# Side-chain swaps in a minibinder against a cassava Bet v I/Major latex protein

The target was the Bet v I/Major latex protein domain-containing protein from Manihot esculenta.

Target sequence: MSVVSAEGGVRVKIRTSPDMFWNYIQHSKKYFPKAANSLYLSISSDSKNGNVRHVTYGPRAENIKKSTETITKNDRGEFAYTVTGGDILTRFPVTNFKAVIRYPRDQWVSWTWTYNYTSDKEEDAISVDKEMSEIASETLAKVDYYVQSESFNFAAANFAAAAKLQAQAS

Starting minibinder: MREYFPSREYEDFGEIIRLAEETLRLRRAGDRRAERRVARVFRRRARSLARRTGDRSLAARILRVARLL

The two are predicted to dock like this:
């Protein structure tokens, strides 16, 4: 029986500007539950360590219901974390699950991960990779949709203001 | 690594946003002929999306902008 290293991930094509989109990724505690409320019931900071967060997934998630995550990087280029507790580690199980969301390039955002499993747990590793791929792709797509909706609300306000000014000038 | 593309509805929503922004830009520039042309395309696309989407709040916002242009 041997320890196997594995990797997975998704790439999602986005419509919004990378800078706008990235703001929502960097504040995912606030925005993931808003953008993807069927996937994220809540994300809360640990009371003792602000770099640790507790994710409670909603009804859309099948097997991964709770996750404790330690944020290891959150800057202009990457949002990275290590899963330090919850269902990924206890139900499948896998170890050393680490993930990175990277700033979009050419309108592609990636969410990738690495993990280990023992060779007798290959079916579990396939299962965790599949469910994480589903969560990650849906999350990124829904965040992009949410950013588009916010952009449209802003554009609508600008149209109203412009129409008012034009009416005053004529 | 698996690649995911926006749904058709997401693509359509993004396109009407760009059309609305271009209409406003042309209005500010005073190019009335180009503005009317782009606004007509915007209104057609916006009404089509509003009929097809199941998101009634989004549909209402889209139609509100279409009435302004």
């Amino acid at each position: 029986m041997s320890v196997v290293s594995a990797e997975g991930g998704v790439r999602v094509k986005i419509r919004t500007s990378p800078d706008m989109f990235w703001n929502y990724i960097q504040h995912s505690k606030k925005y993931f539950p808003k953008a993807a409320n069927s996937l994220y019931l809540s994300i809360s900071s640990d009371s003792k360590n602000g770099n640790v967060r507790h994710v409670t997934y909603g009804p859309r998630a099948e097997n991964i219901k709770k996750s404790t995550e330690t944020i290891t990087k959150n800057d202009r280029g990457e949002f990275a974390y290590t899963v330090t507790g919850g269902d990924i580690l206890t139900r499948f199980p896998v170890t050393n699950f680490k993930a990175v969301i990277r700033y979009p390039r050419d309108q592609w955002v990636s969410w990738t991960w690495t993990y280990n499993y023992t060779s007798d747990k290959e079916e579990d590793a396939i299962s965790v990779d599949k469910e994480m791929s589903e969560i990650a792709s849906e999350t990124l797509a829904k965040v992009d949709y949410y950013v588009q909706s916010e952009s449209f609300n802003f554009a609508a306000a600008n149209f109203a203001a412009a129409a008012k000014l034009q009416a005053q000038a004529s | 690594m698996r690649e995911y593309f926006p749904s058709r509805e997401y693509e359509d929503f993004g396109e009407i946003i760009r059309l609305a922004e271009e209409t406003l830009r042309l209005r500010r520039a005073g190019d009335r002929r180009a503005e009317r042309r782009v606004a007509r395309v915007f209104r057609r696309r916006a009404r089509s999306l509003a009929r097809r989407t199941g998101d009634r709040s989004l549909a209402a916002r889209i139609l509100r902008v279409a009435r302004l242009l």

All structures and effects described here were computed by a predictive model, and none was measured in the laboratory.

## The first helix and the target's Arg15 and Gln148

The first step made E11Q + G14R in the binder's first helix. Glu11 had formed a salt bridge with target Arg15, and the Gly14 backbone had hydrogen-bonded to target Gln148. Computed binding went down sharply, and the variant could not be placed reliably. Removing a negative charge and adding a positive one beside Arg15 may have turned attraction into repulsion.

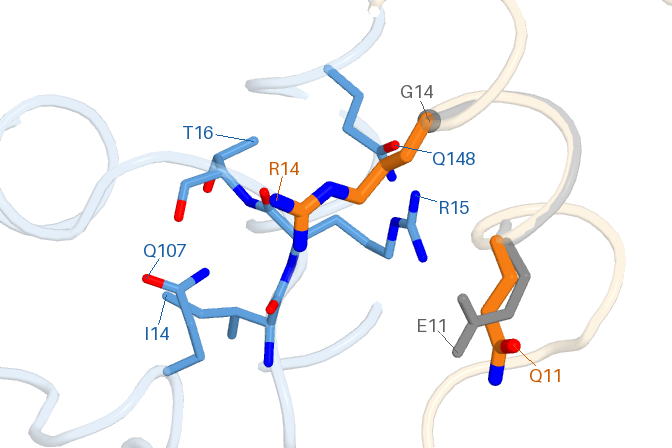
E11Q + G14R laid onto the earlier pose near target Arg15 and Gln148, with old side chains gray, new ones orange and target residues blue. Throughout, dashed lines are the polar contacts of just the one model drawn; a bond that most other predictions lack is treated as absent in the text.

F13G removed a binder ring that had rested against target Tyr145, Gln148, Ser149 and Phe152. Predicted binding was improved, and this variant replaced the starting design as the template. Gly13 only grazed the target, but binder Ile16, Ile17 and Thr23 gained contacts with target Phe152, Ser151 and Phe159, respectively, while some others were lost. Removing the ring may have let a crowded helix settle differently.

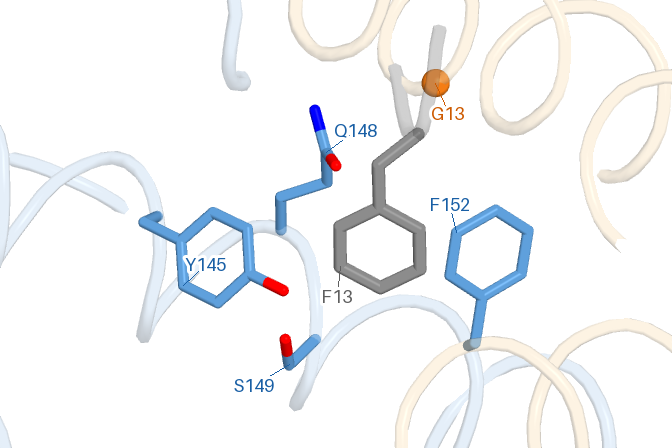
F13G beside target Tyr145, Gln148, Ser149 and Phe152.

## The paired strand and the third helix

In R2N + V65F, binder Arg2 had paired through its backbone with target Arg11, while Val65 of the third helix had met target Phe152, Ala155, Ala156 and Phe159. The pair was predicted to destabilize the complex severely, leaving no trustworthy arrangement. A phenyl ring may have been too large for the valine's site, although neither swap was tested alone.

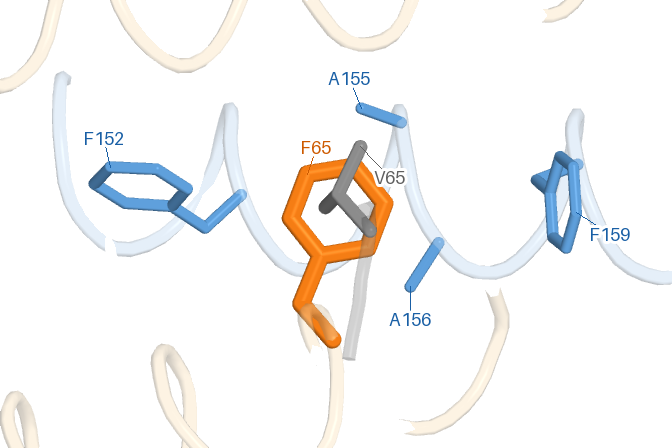
V65F among target Phe152, Ala155, Ala156 and Phe159.

R2Q + E3S changed the same strand position and its neighbour, Glu3, which had formed a salt bridge with target Arg11 and lain against target Trp108. Predicted binding was reduced. Gln2 kept the backbone pairing and extended it to target Gly9, but Ser3 scarcely reached Arg11 or Trp108. Loss of the glutamate's charge and reach was a plausible, unisolated cause.

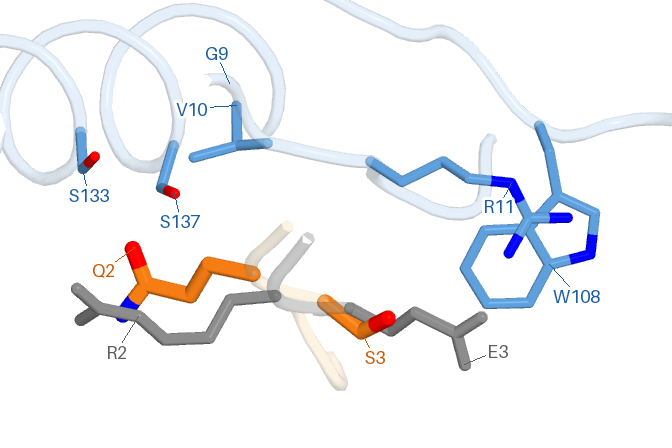
R2Q + E3S near target Gly9, Arg11 and Trp108.

## The helical face from Tyr145 to Phe159 of the target

G14S added a small polar side chain where the template's glycine had only brushed target Gln148. Computed binding went up, and the swap was carried forward. Ser14 lay against target Arg15 and hydrogen-bonded to Gln148, suggesting that a short, uncharged hydroxyl group suited the space between them.

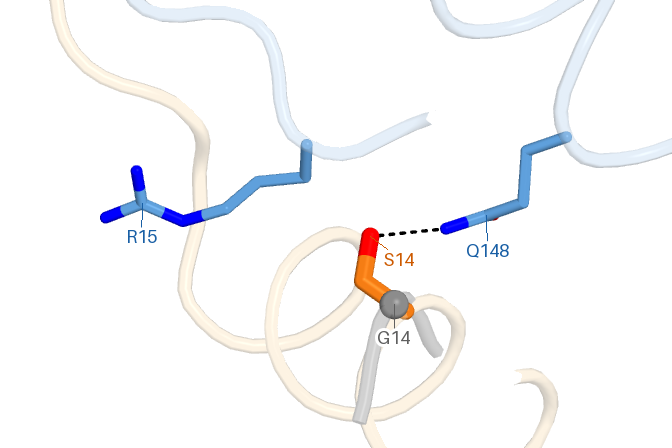
G14S with target Arg15 and Gln148.

R27L + D55M replaced binder Arg27, which had leaned on target Phe159, and the loop residue Asp55, which had hydrogen-bonded to target Tyr145. Predicted binding was greatly reduced, and no dependable complex emerged. Both swaps traded charge for hydrophobicity and may have removed useful polar interactions, but the cause remained unresolved.

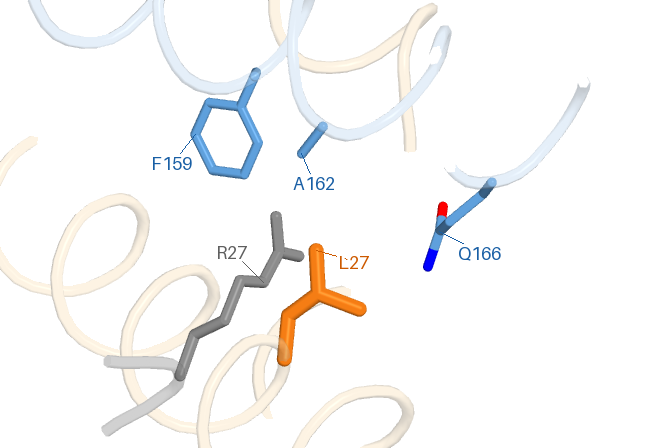
R27L near target Phe159, Ala162 and Gln166.

The next step, I17N, altered a binder isoleucine seated against target Gln148, Ser151 and Phe152. Computed binding went down. Asn17 retained only the Phe152 contact, and binder Ser14 lost its hydrogen bond to Gln148. A polar amide probably covered this patch less well than a hydrocarbon side chain.

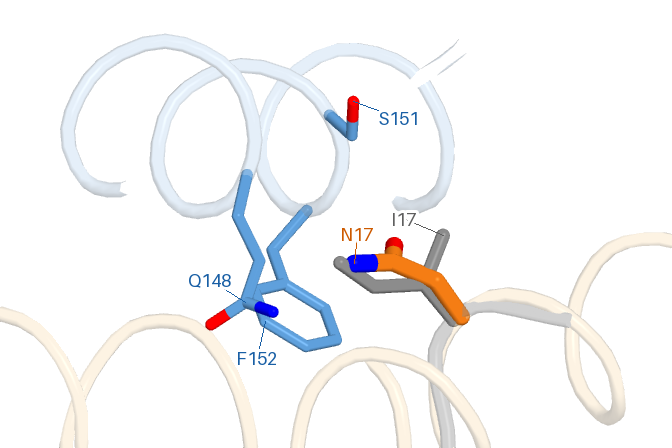
I17N beside target Gln148, Ser151 and Phe152.

R2K + L69I made conservative changes at both ends of the binder, where the Arg2 backbone had paired with target Arg11 and Leu69 had touched target Phe159. The swaps were predicted to stabilize the complex, and both entered the template. Lys2 and Ile69 kept the same partners as their predecessors, so the contacts did not explain the gain.

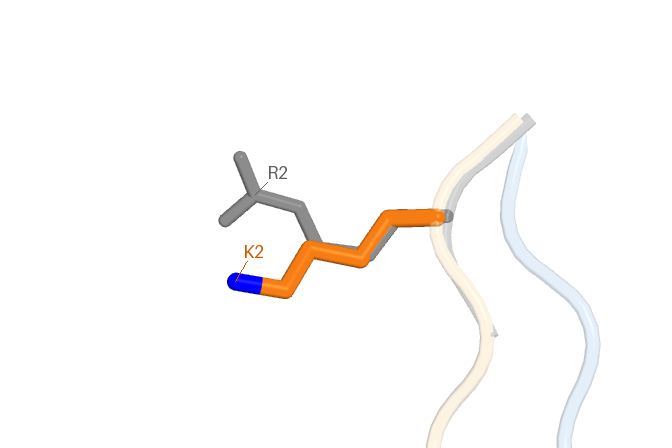
R2K, with no target residue close enough to be drawn.

## The hydrophobic patch around target Ala155 and Ala156

A20L enlarged a first-helix residue that had been just within reach of target Ala155 and Phe159. Predicted binding was reduced. Leu20 contacted target Phe152, Ala155 and Ala156, but binder Leu58 lost its contacts with target Ser149 and Phe152. Binder Arg61 also traded a hydrogen bond to the Ser149 backbone for one to target Asn153. In this template, the added bulk may have displaced the third helix.

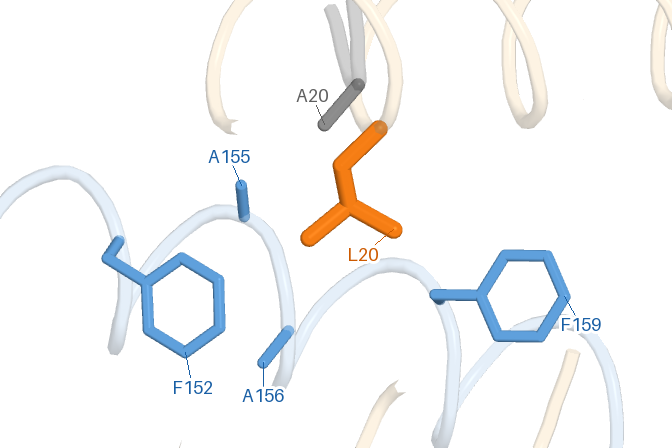
A20L among target Phe152, Ala155, Ala156 and Phe159.

A20V put a shorter, branched side chain in place of the same lightly engaged alanine. Computed binding again went down. Val20 reached target Phe159 with no other contact changes to account for the decline, although valine's weaker preference for helices might have contributed.

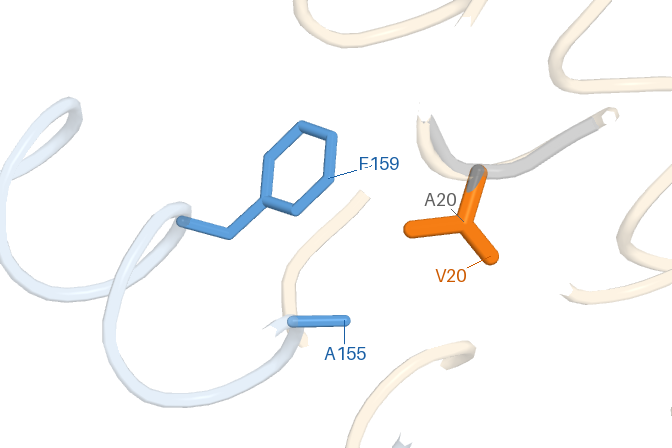
A20V near target Ala155 and Phe159.

## The two ends of the helical interface

Y10P + L68Q changed binder Tyr10, which had nestled among target Arg15, Asp144, Tyr145 and Gln148 and hydrogen-bonded to Asp144 and, through its backbone, Gln148. Binder Leu68 had touched target Ala156. Computed binding fell steeply, and the binder's position became uncertain. Proline lacks tyrosine's aromatic ring and hydroxyl and can distort a helix, but the polar Gln68 may also have played a part.

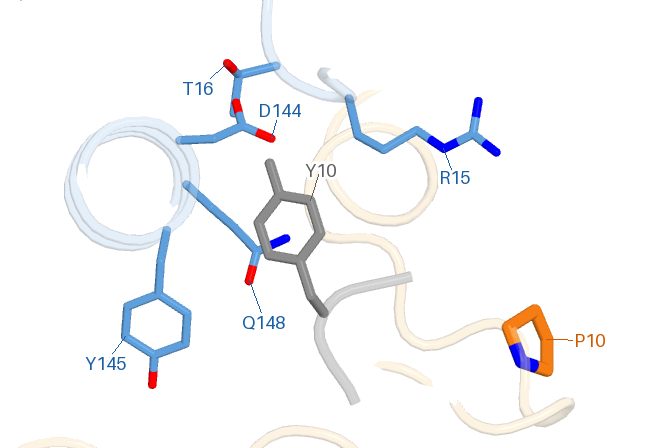
Y10P laid onto the earlier pose beside target Arg15, Asp144, Tyr145 and Gln148.

R27K + L68Y replaced binder residues that had rested on target Phe159 and Ala156, respectively. The pair was predicted to destabilize the complex. Lys27 still met Phe159, and Tyr68 spread across target Ala156, Phe159 and Ala160. The contacts were broader and offered no clear reason for the loss.

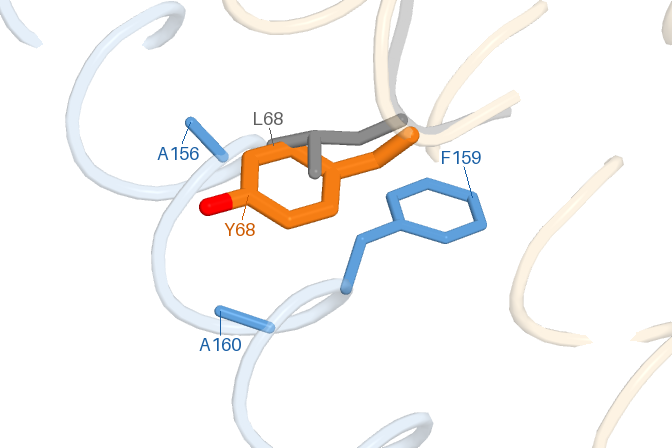
L68Y with target Ala156, Phe159 and Ala160.

## The surface around target Phe152 and its flanks

I17F introduced a ring where binder Ile17 had met target Ser151 and Phe152. Predicted binding was essentially unchanged, and the template was kept. Phe17 reached target Tyr145, Gln148, Ser149 and Phe152, the site once occupied by binder Phe13. Contacts appeared farther along the first helix, but binder Tyr10 lost packing against target Arg15 and Asp144, so gains and losses may have cancelled.

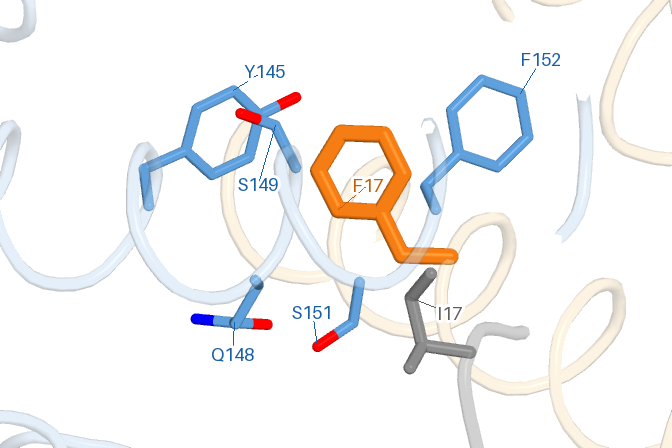
I17F among target Tyr145, Gln148, Ser149, Ser151 and Phe152.

G13F + I17V returned phenylalanine to binder position 13, where glycine had only skimmed target Gln148 and Phe152, and shortened the isoleucine lying on target Ser151 and Phe152. Computed binding went up markedly, and the variant became the template. Phe13 regained its original site, Val17 touched Gln148, Ser151 and Phe152, and binder Ala20 and Phe42 also closed on Phe152. Binder Arg28 gained a hydrogen bond to target Asn158, while binder Asp55 lost its bond to target Tyr145.

Because removing Phe13 had helped earlier, its value appeared to depend on its surroundings. The smaller valine one turn away may have made room for the ring, although the swaps were not separated in this template.

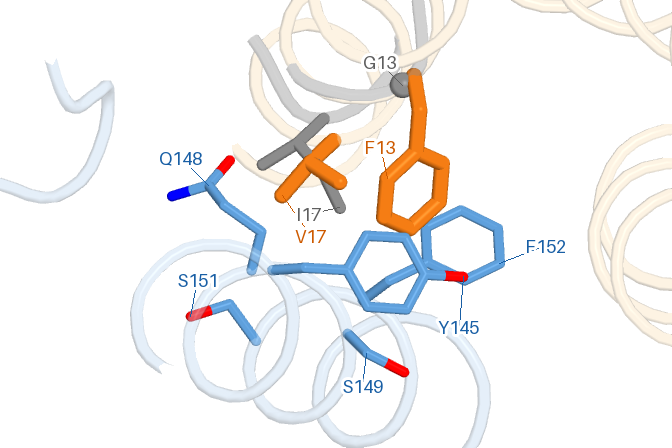
G13F + I17V against target Tyr145, Gln148, Ser149, Ser151 and Phe152.

A20L was then repeated, with binder Ala20 now resting on target Phe152. Computed binding stayed about level, and the swap was not retained. Leu20 added target Ala155, Ala156 and Phe159 to its contacts, but binder Ser14 lost its hydrogen bond to target Gln148 and binder Leu68 left Phe159. As before, extra packing here seemed to come at a cost elsewhere.

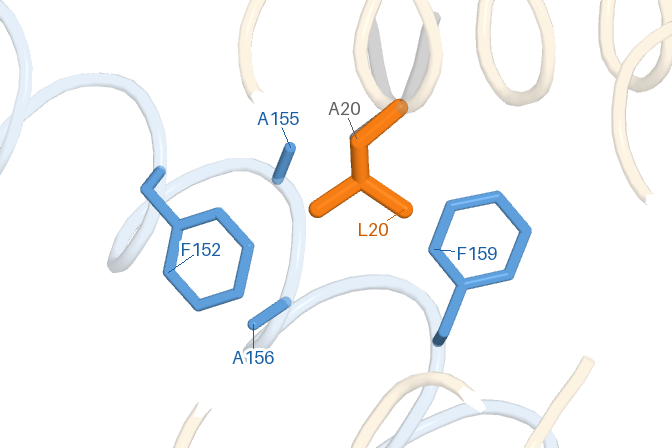
A20L beside target Phe152, Ala155, Ala156 and Phe159.

E3V + F13L replaced the binder glutamate that had engaged target Arg11 and Trp108, along with the ring seated between target Tyr145 and Phe152. The swaps were predicted to destabilize the complex strongly, and no credible binding geometry was found. Valine could not preserve the salt bridge, and leucine may have fitted the aromatic site poorly, but their shares of the effect were unknown.

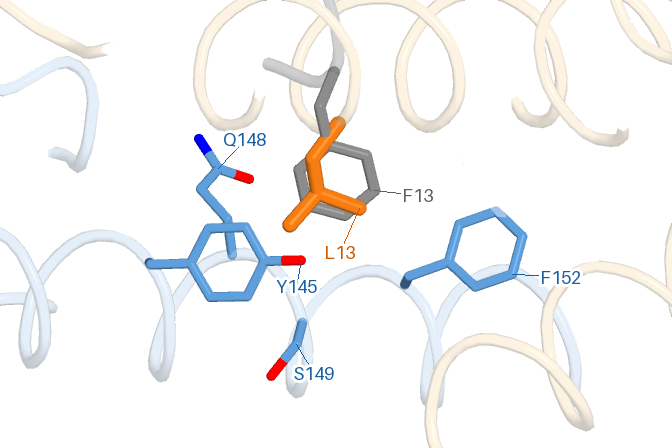
F13L near target Tyr145, Gln148, Ser149 and Phe152.

In S14G + L24S, binder Ser14 had linked target Arg15 and Gln148, and binder Leu24 had covered target Asn158 and Phe159. Predicted binding was much reduced. Gly14 made a backbone hydrogen bond to Arg15 but none to Gln148, and Ser24 touched only Phe159. Binder Ala20 and Arg28 also lost hold of target Phe152 and Asn158, respectively, suggesting that the first helix had loosened.

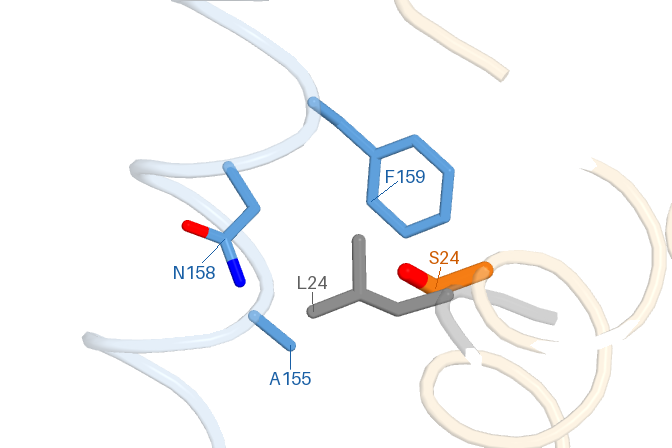
L24S with target Ala155, Asn158 and Phe159.

K2E + F13Y reversed the charge of the binder residue paired with the backbone of target Arg11 and added a hydroxyl to the ring contacting target Tyr145, Gln148, Ser149 and Phe152. Predicted binding was about unchanged, and the template stood. Glu2 kept the backbone pairing, which requires no particular side-chain charge. Tyr13 hydrogen-bonded to Ser149 but left Phe152, and binder Arg61 lost hydrogen bonds to target Ser149 and Asn153, possibly an even exchange.

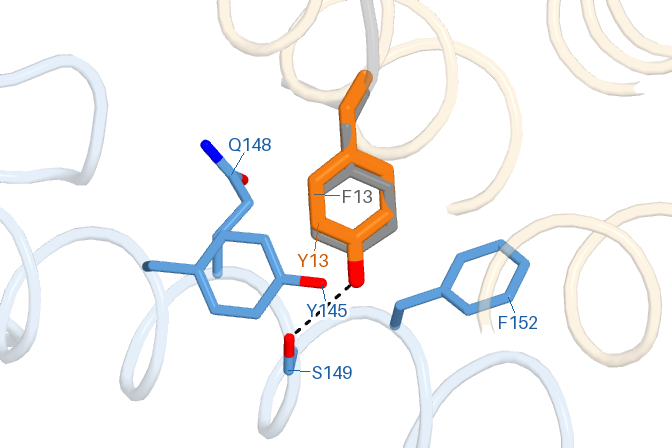
F13Y among target Tyr145, Gln148, Ser149 and Phe152.

## The whole interface

The best design arose from the G13F + I17V step and differed from the start by R2K + G14S + I17V + L69I. Its predicted binding was greatly improved over the starting design, and its interface was modelled with confidence.

Final sequence: MKEYFPSREYEDFSEIVRLAEETLRLRRAGDRRAERRVARVFRRRARSLARRTGDRSLAARILRVARLI

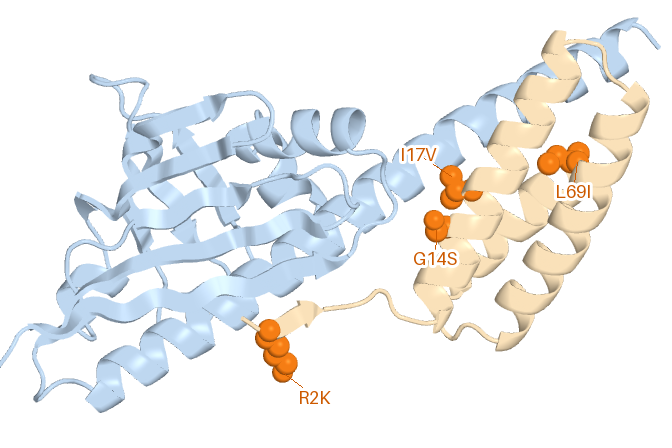
The final complex, with the target pale blue, the binder pale orange and side chains that differ from the start shown as orange spheres.

The predictions favored a binder strand paired with target Arg11 and Lys13 through the backbones of positions 2 and 4, with an acidic residue at position 3 to meet Arg11. Around target Arg15, Asp144 and Gln148, they favored binder Tyr10, an acidic Glu11 and a small, hydrogen-bonding Ser14. At target Phe152, the preferred combination was an aromatic residue at binder position 13 with a compact valine at 17 and alanine at 20. Aliphatic binder residues at 24, 62, 65, 68 and 69 covered the target from Phe152 to Ala160, while binder Arg28 and Arg61 supplied hydrogen bonds.

The predictions disfavored a polar amide at binder position 17 and gave no reward for extra bulk at 20. Paired swaps argued, less directly, against removing the acids at 3 and 11, or introducing proline at 10, arginine at 14, serine at 24, hydrophobic residues at 27 and 55, or aromatic rings at 65 and 68. Overall, they favored side chains sized to fit alongside their neighbours over those that simply touched more of the target.